Mutations in a nanobody directed at a bacterial nucleotidyltransferase domain-containing protein

The starting design is a nanobody that meets its target, a bacterial nucleotidyltransferase domain-containing protein, through CDR2, CDR3 and part of the framework.

Target sequence: MPELQVEPKDLRIIQRILRTLVPGMEVWAFGSRVHGENLKPFSDLDLVVISPVPLPCLQMLDLKEAFTESDLPFKVDLLDWSTLGESFRKKIAQSYLVVQLS

Starting nanobody: QVKLEESGGGSVQTGGSLRLTCAASGRTSSIKQMGWFRQAPGKEREFVSGIVVKRGYKGYADSVKGRFTISRDNAKNTVDLQMNSLKPEDTAIYYCAAAKRKQLSDDESEYDYWGQGTQVTVSS

Here is the predicted structure of the unmutated complex.
């Protein structure tokens, strides 16, 4: 089974932040840490919150700050599904992993 | 503030080795990662290697992977770059850089402090 390409301790950090700041929301990982192409230690982790409407600005800011202040050794690039164009949504949907269920 | 000073640069023949050292001074407790960039004449400055201070998490550019090793002395505010199997393409000014963020990055805009650079020249 494909797994998110991060260390287990980093996965725990990611999951804790998401559970705390976007509880009950589905979140997907996509990009190089999912498909493995050109993966580097410094590759960002790409996350998208599967929101039906735009997340409040403060909620998104708090989420970004939590990742920045965490002990993760790579950046997290956070997106809001509700703000994405249709073609990009289709691209993400071709290859992703669920990191938090609703 | 933070000061970064590089040492160990010089000239070497193809296949040779050099060890660069970067020493940080000043308010060094704010530094969460350190690394190396290089700039060859007429080219953009590019990432070489980086290390996250606390975790020892390391990254390398593809062009140096397997030949260069970054290390940090836990007792000192220094980072070393051991450069083995040097090629003429490695000729550049090597810059030490440091960041207050814990996240390793190959993007020079993410680094807060910069050294003056040290020349490395690799001849045929």
């Amino acid at each position: 089974m494909p797994e998110l390409q991060v260390e287990p301790k980093d996965l725990r950090i990611i999951q804790r932040i998401l559970r705390t700041l976007v509880p009950g929301m589905e979140v997907w990982a996509f990009g190089s840490r999912v498909h493995g192409e050109n993966l580097k230690p410094f590759s960002d982790l790409d996350l998208v919150v599967i929101s039906p409407v735009p997340l409040p600005c403060l909620q998104m800011l708090d989420l970004k700050e939590a990742f920045t202040e965490s002990d993760l050794p790579f950046k997290v690039d956070l997106l809001d599904w509700s703000t994405l164009g249709e073609s990009f949504r289709k691209k993400i949907a071709q290859s992703y992993l669920v990191v938090q269920l609703s | 503030q933070v000061k970064l000073e590089e040492s160990g640069g010089g000239s070497v023949q193809t296949g040779g080795s050099l060890r660069l050292t970067c020493a940080a001074s000043g308010r060094t407790s704010s530094i969460k990662q350190m690394g190396w960039f290089r700039q060859a004449p007429g080219k953009e400055r590019e990432f070489v290697s980086g290390i996250v201070v606390k975790r020892g998490y390391k990254g390398y550019a593809d062009s140096v992977k397997g030949r260069f090793t970054i290390s940090r002395d836990n007792a000192k505010n220094t980072v070393d770059l051991q450069m083995n199997s040097l090629k003429p393409e490695d000729t550049a000014i090597y810059y030490c850089a440091a960041a207050k963020r814990k996240q390793l990055s190959d993007d020079e805009s993410e680094y807060d402090y910069w050294g003056q650079g040290t020349q490395v020249t690799v001849s045929s």

Numbering is sequential along each chain, rather than by an antibody scheme, and residues belong to the nanobody unless assigned to the target. The site consists largely of the target's loop segments Lys40–Phe42 and Ser70–Lys75. From CDR2, Arg55 and Tyr57 lie against target Pro73, while CDR3 runs along target Thr68–Lys75 and reaches target Phe42. In the framework, Phe47 also rests on that phenylalanine, and Asp62 forms a salt bridge with target Lys40.

All structures and effects on binding described here come from computation, and none has been measured. Each candidate is built on and compared with the baseline, the best design up to that point.

Candidate 1. G59L+S105T enlarges Gly59 in CDR2, which grazes target Pro41 and Phe42, and Ser105 in CDR3, which grazes target Phe42. Predicted binding is greatly reduced, and no reliable pose emerges. There may be little spare room beside this target loop, although either mutation could be responsible.

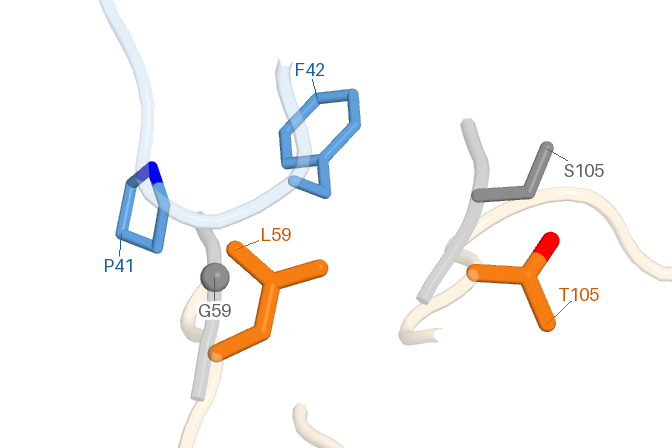
G59L+S105T near target Pro41 and Phe42, with old side chains in gray, new ones in orange and target residues in blue. The close-ups each come from a single predicted structure, whose polar contacts are dashed; the text counts only contacts that most of the models share.

Candidate 2. V52I+L104I alters Val52, in marginal contact with target Pro73, and Leu104, which lies against target Phe42 and shares a backbone hydrogen bond with target Pro73. The modelled interaction gets much weaker, with no dependable placement. Isoleucine branches next to the backbone and might sit awkwardly where the main chains pair.

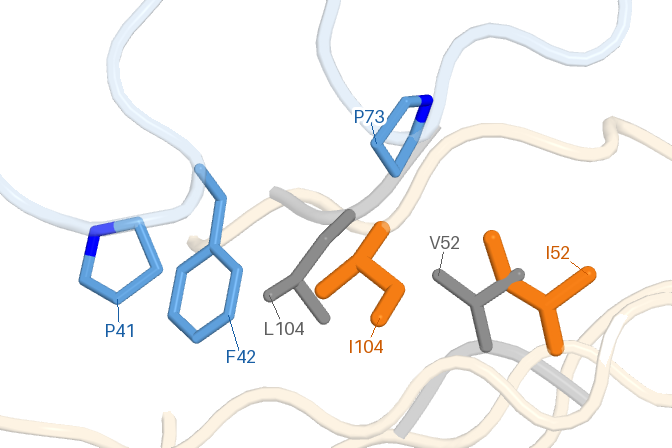
L104I and V52I with target Pro41, Phe42 and Pro73.

Candidate 3. In R55Y+E110D, the outgoing Arg55 forms salt bridges with target Glu7 and Asp10, hydrogen-bonds to the backbone of target Asp71, and contacts target Pro73 and the like-charged Lys9. Glu110 pairs with target Lys75. The combination is predicted to be highly damaging and leaves the pose uncertain. Tyrosine cannot supply a countercharge to the acidic patch, a plausible cause.

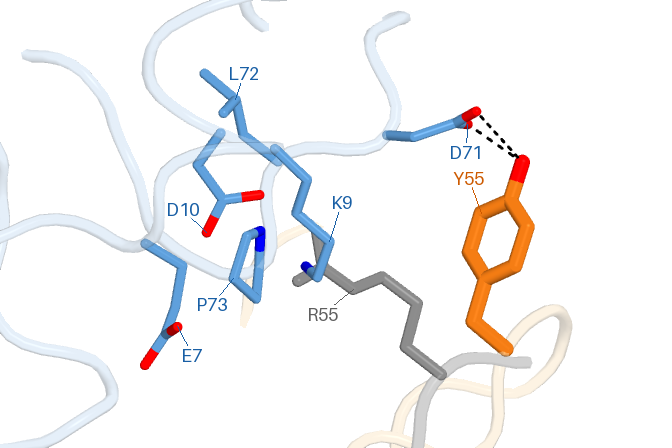
R55Y with target Glu7, Lys9, Asp10, Asp71, Leu72 and Pro73.

Candidate 4. Y57M+E110G replaces Tyr57, which rests on target Pro41 and Pro73 and hydrogen-bonds to the backbone of the former, and Glu110, the partner of target Lys75. This is expected to hurt badly, and the complex cannot be modelled with confidence. An aromatic ring, a hydrogen bond donor and a charge disappear together, so their costs cannot be separated.

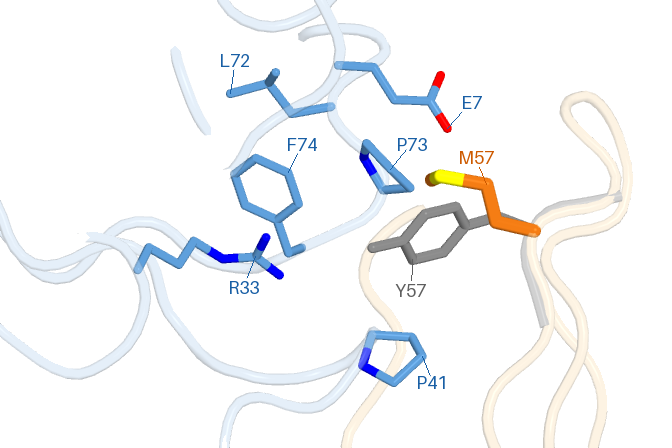
Y57M overlaid on the baseline pose, near target Pro41, Pro73 and Phe74.

Candidate 5. K100R+L104M changes Lys100, which has no persistent target contact, and Leu104, beside target Phe42 and Pro73. Predicted binding is essentially unchanged, and the baseline stays. Arg100 also lacks lasting contacts, while Met104 preserves both the packing and the backbone hydrogen bond. Flexible methionine seems an adequate substitute for leucine here.

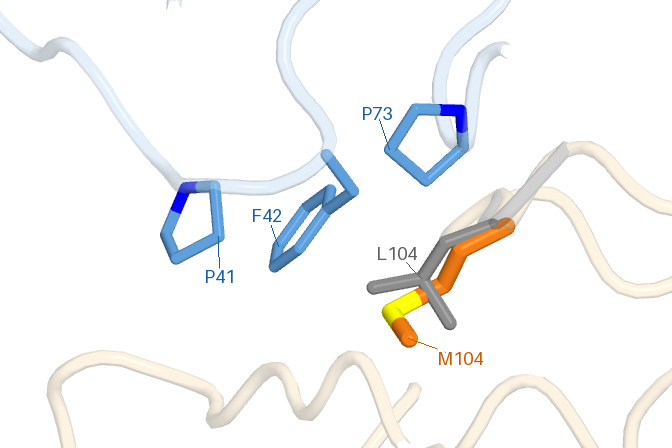
L104M with target Pro41, Phe42 and Pro73.

Candidate 6. K54F+K58I exchanges CDR2 lysines for hydrophobic residues. Lys54 makes no sustained contact, and Lys58 only brushes target Pro41. The modelled interaction gets stronger, making this the new baseline. Phe54 now lies against target Asp71, whereas Ile58 remains peripheral. The added packing is a likely contributor, though neither mutation is tested alone.

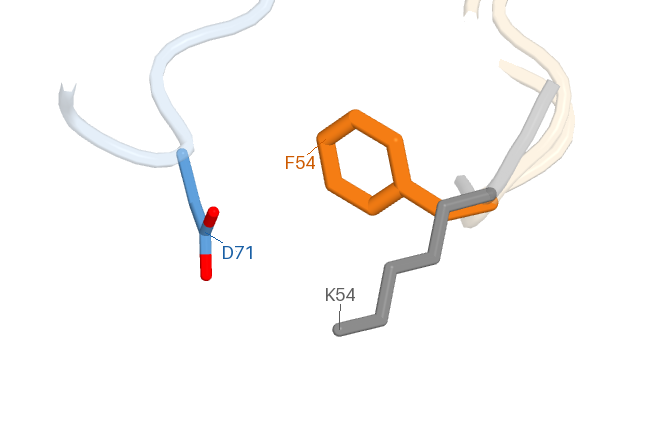
K54F beside target Asp71.

Candidate 7. R101F+D106S affects Arg101, in light contact with target Thr68 and Lys75, and Asp106, which sits against target Phe42. Predicted binding falls sharply, and no credible pose is found. Serine may offer the target's ring too little surface, or phenylalanine may disturb CDR3.

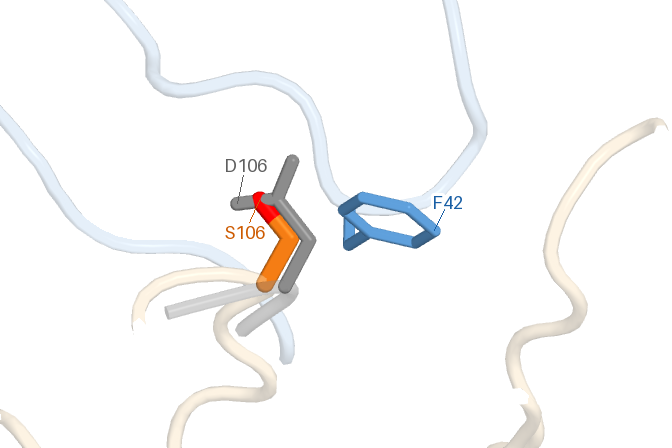
D106S beside target Phe42.

Candidate 8. I58T+S105D modifies residues at the fringe of the site, Ile58 near target Pro41 and Ser105 near target Phe42. The pair is predicted to be severely damaging, with the binding mode unresolved. Such faint original contacts do not explain the loss.

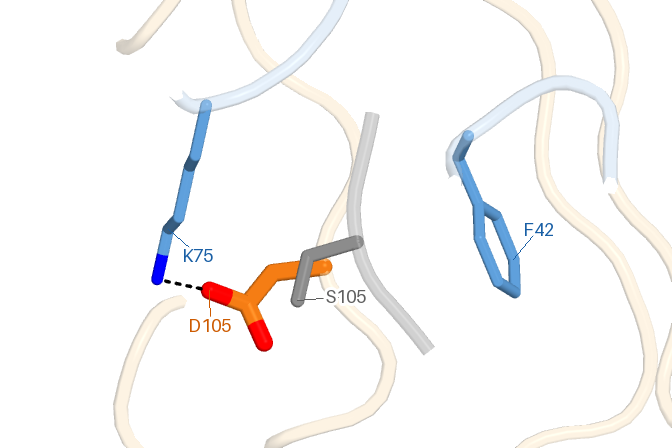
S105D with target Phe42 and Lys75.

Candidate 9. F54I+Y57R removes the rings of Phe54, against target Asp71, and Tyr57, against target Pro41 and Pro73. The modelled interaction weakens drastically and has no trustworthy geometry. Prolines pack well against aromatic faces, so arginine may be a poor replacement at 57, and isoleucine may also fit less well at 54.

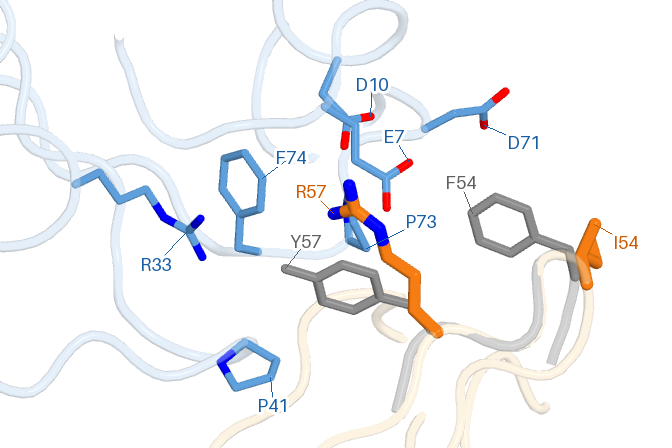
Y57R and F54I overlaid on the baseline pose, near target Pro41, Asp71 and Pro73.

Candidate 10. V53F+F54S+Q103E changes Val53, which lacks lasting contacts, Phe54, on target Asp71, and Gln103. The glutamine hydrogen-bonds to the backbone of target Thr68 and Leu72 and nestles against target Pro73, Phe74 and Lys75. Predicted binding is far lower, without a convincing pose. Glutamate lacks an amide group to donate to backbone carbonyls, which may compound the loss of the ring at 54.

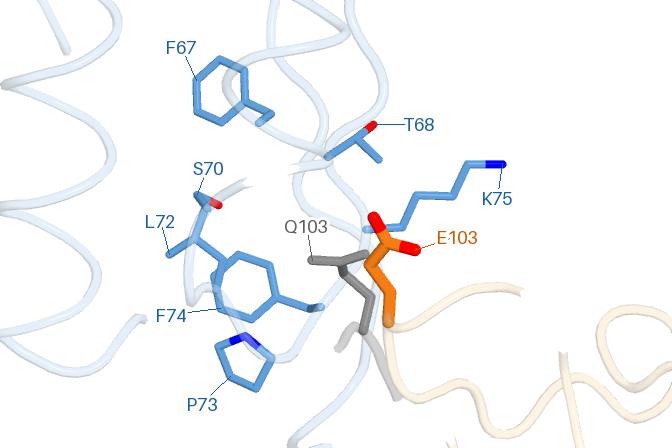
Q103E among target Thr68, Leu72, Pro73, Phe74 and Lys75.

Candidate 11. Y57F+E110D removes the hydroxyl of Tyr57, hydrogen-bonded to the backbone of target Pro41, and shortens Glu110, paired with target Lys75. Predicted binding is reduced. Phe57 contacts target Pro41, Phe42 and Pro73 but loses the hydrogen bond. Asp110 keeps the salt bridge, while Arg101 now presses against the like-charged target Lys75. The missing bond and this repulsion could both contribute. Because Asp110 permits a pose here, R55Y becomes the stronger suspect in candidate 3.

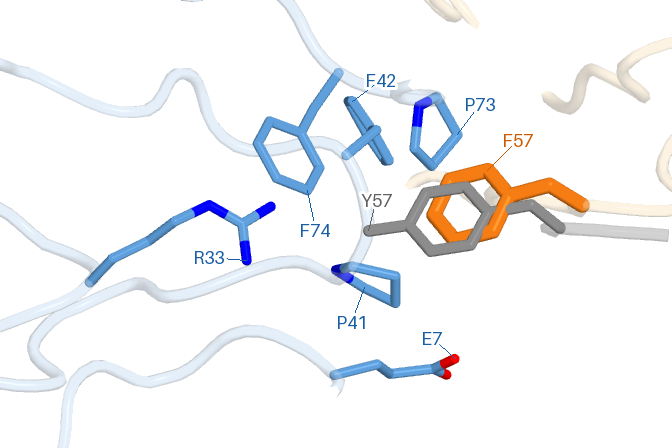
Y57F with target Pro41, Phe42 and Pro73.

Candidate 12. G59Y+L104I places a ring at Gly59, which skims target Pro41 and Phe42, and rearranges the branching of Leu104, against target Phe42 and backbone-bonded to Pro73. The changes are expected to hurt greatly, and the placement is unreliable. This echoes candidates 1 and 2, suggesting crowding at 59, a poor fit at 104, or both.

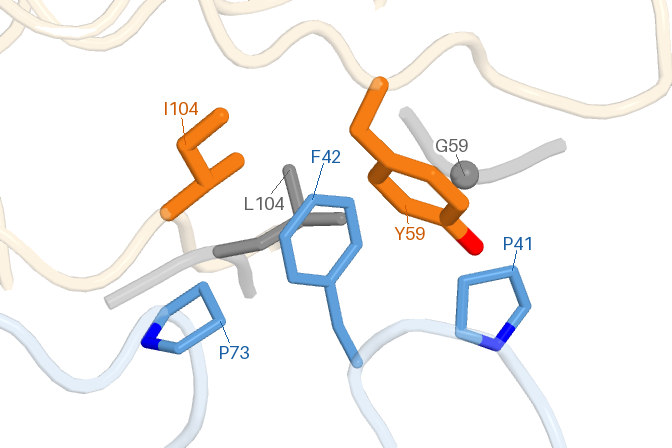
L104I and G59Y with target Pro41, Phe42 and Pro73.

Candidate 13. F54V+R55E+G59P alters Phe54 on target Asp71, Arg55 with its salt bridges to target Glu7 and Asp10, and Gly59 near target Pro41 and Phe42. The modelled interaction is much weaker, and no clear pose remains. Glu55 would face acidic residues and probably be repelled, although the smaller Val54 and rigid Pro59 may share responsibility.

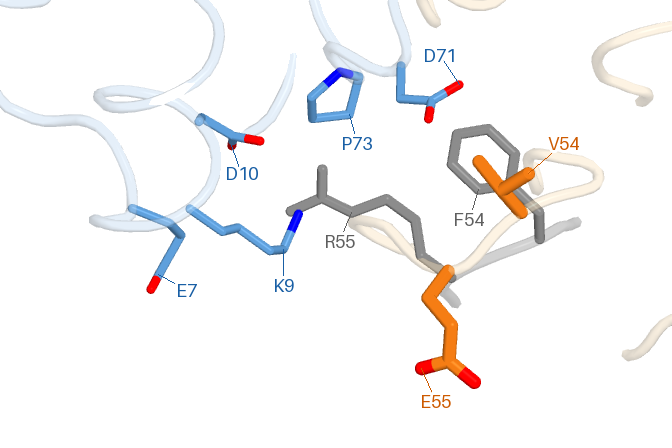
R55E and F54V with target Glu7, Lys9, Asp10, Asp71 and Pro73.

Candidate 14. F54Y+L104M+D106P changes Phe54, against target Asp71, together with Leu104 and Asp106, both against target Phe42. Predicted binding is improved, and all three mutations enter the baseline. Tyr54 retains the packing and adds a hydrogen bond to the backbone of target Asp71. Met104 keeps leucine's contacts, and Pro106 rests on target Phe42. Since a candidate carrying L104M was neutral earlier, the gain may come from the new hydroxyl or from proline, which suits an aromatic neighbour and can stiffen a loop.

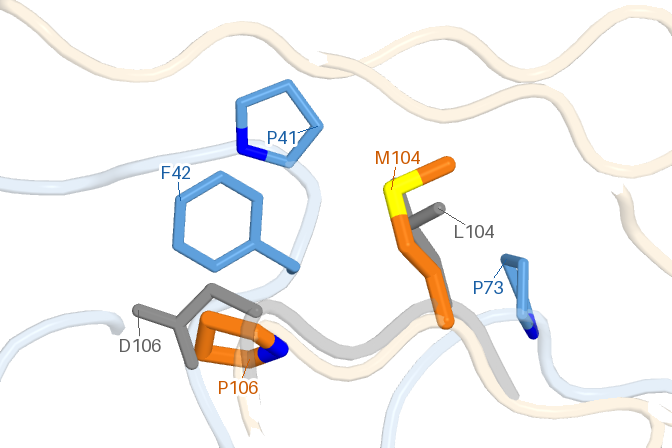
L104M and D106P with target Pro41, Phe42 and Pro73.

Candidate 15. R101S+K102L+Q103Y rewrites a stretch of CDR3. Arg101 grazes target Thr68, Lys102 bonds to the backbone of target Glu69 and pairs with target Asp71, and Gln103 bonds to the backbone of target Thr68 and Leu72. The set is predicted to be very damaging. The nanobody adopts a different pose, with Leu102 on target Glu65 and Ala66, Tyr103 on target Arg16 and Ile17, and Ser101 without stable contacts. The lost polar interactions probably helped hold CDR3 in register.

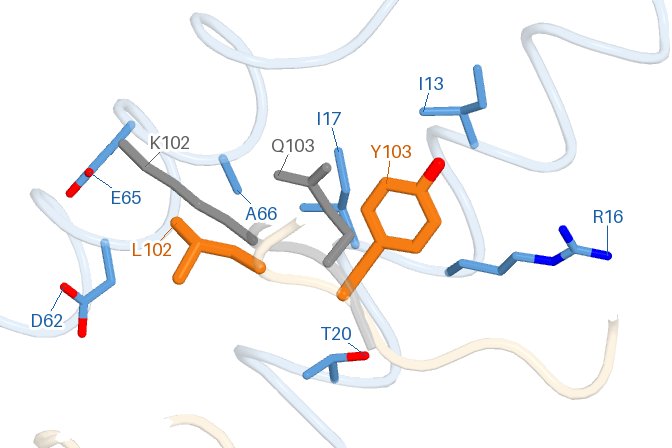
Q103Y and K102L near target Arg16, Ile17, Glu65 and Ala66, with the old binder overlaid on the new pose.

Candidate 16. V53L+G56D changes Val53 and Gly56 in CDR2, neither in regular contact with the target. The pair is predicted to be advantageous and is carried forward. The new residues also make no lasting contacts, but Tyr54 gains a hydrogen bond to the backbone of target Leu72, and Arg55 settles against target Lys9. The effect is presumably indirect, perhaps through the shape of the loop.

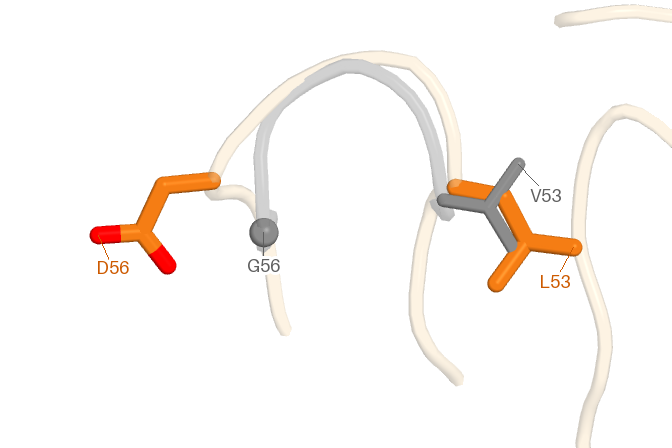
V53L and G56D, with no target residue near enough to be drawn.

Candidate 17. Y54F+M104I+P106G replaces Tyr54, hydrogen-bonded to the backbone of target Asp71 and Leu72, and Met104 and Pro106, both on target Phe42. Predicted binding drops substantially, so the baseline stands. Phe54 still packs but loses the hydrogen bonds, and Gly106 no longer holds any contact. Ile104 retains methionine's contacts, so the losses at 54 and 106 offer the more visible explanation.

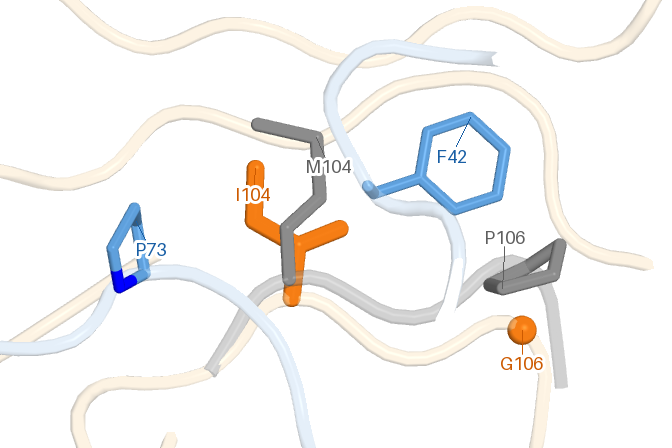
M104I and P106G with target Phe42 and Pro73.

The best design overall is candidate 16, which differs from the start by V53L+K54Y+G56D+K58I+L104M+D106P. Its predicted binding is greatly improved over the starting design, and its interface is modelled with confidence.

Final nanobody: QVKLEESGGGSVQTGGSLRLTCAASGRTSSIKQMGWFRQAPGKEREFVSGIVLYRDYIGYADSVKGRFTISRDNAKNTVDLQMNSLKPEDTAIYYCAAAKRKQMSPDESEYDYWGQGTQVTVSS

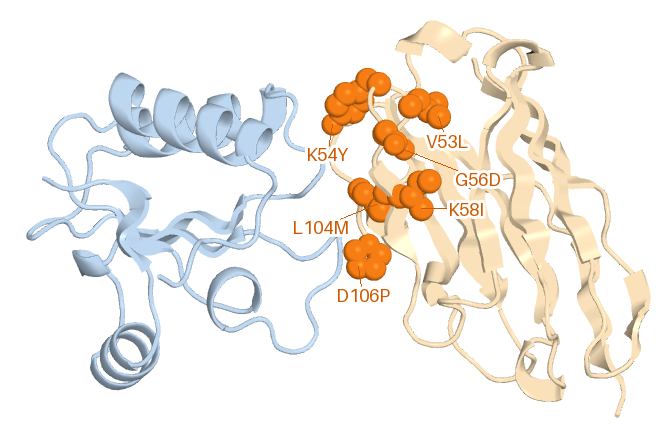
The final complex, with the target in pale blue, the nanobody in pale orange and side chains that differ from the start as orange spheres.

Although mutations made together leave individual roles uncertain, the predictions favor a binder that covers target Pro41, Phe42 and Pro73 while hydrogen-bonding to the exposed loop backbone. Tyrosine at 54 and 57 supplies both a ring and a hydroxyl, and glutamine at 103 supplies a neutral amide. Target Phe42 is best met by Phe47, methionine or leucine at 104, and proline at 106. The favored charges are Arg55 facing target Glu7 and Asp10, Lys102 facing target Asp71, Asp62 facing target Lys40, and Glu110 facing target Lys75. Leu53, Asp56 and Ile58 accompany predicted gains with little or no direct contact.

The predictions argue against removing the positive charge at 55, replacing Tyr57 or Gln103, or shrinking 54 or 106. Every candidate with isoleucine at 104, or with a replacement for Gly59 or Ser105, also fares much worse in the models, so those changes are best avoided.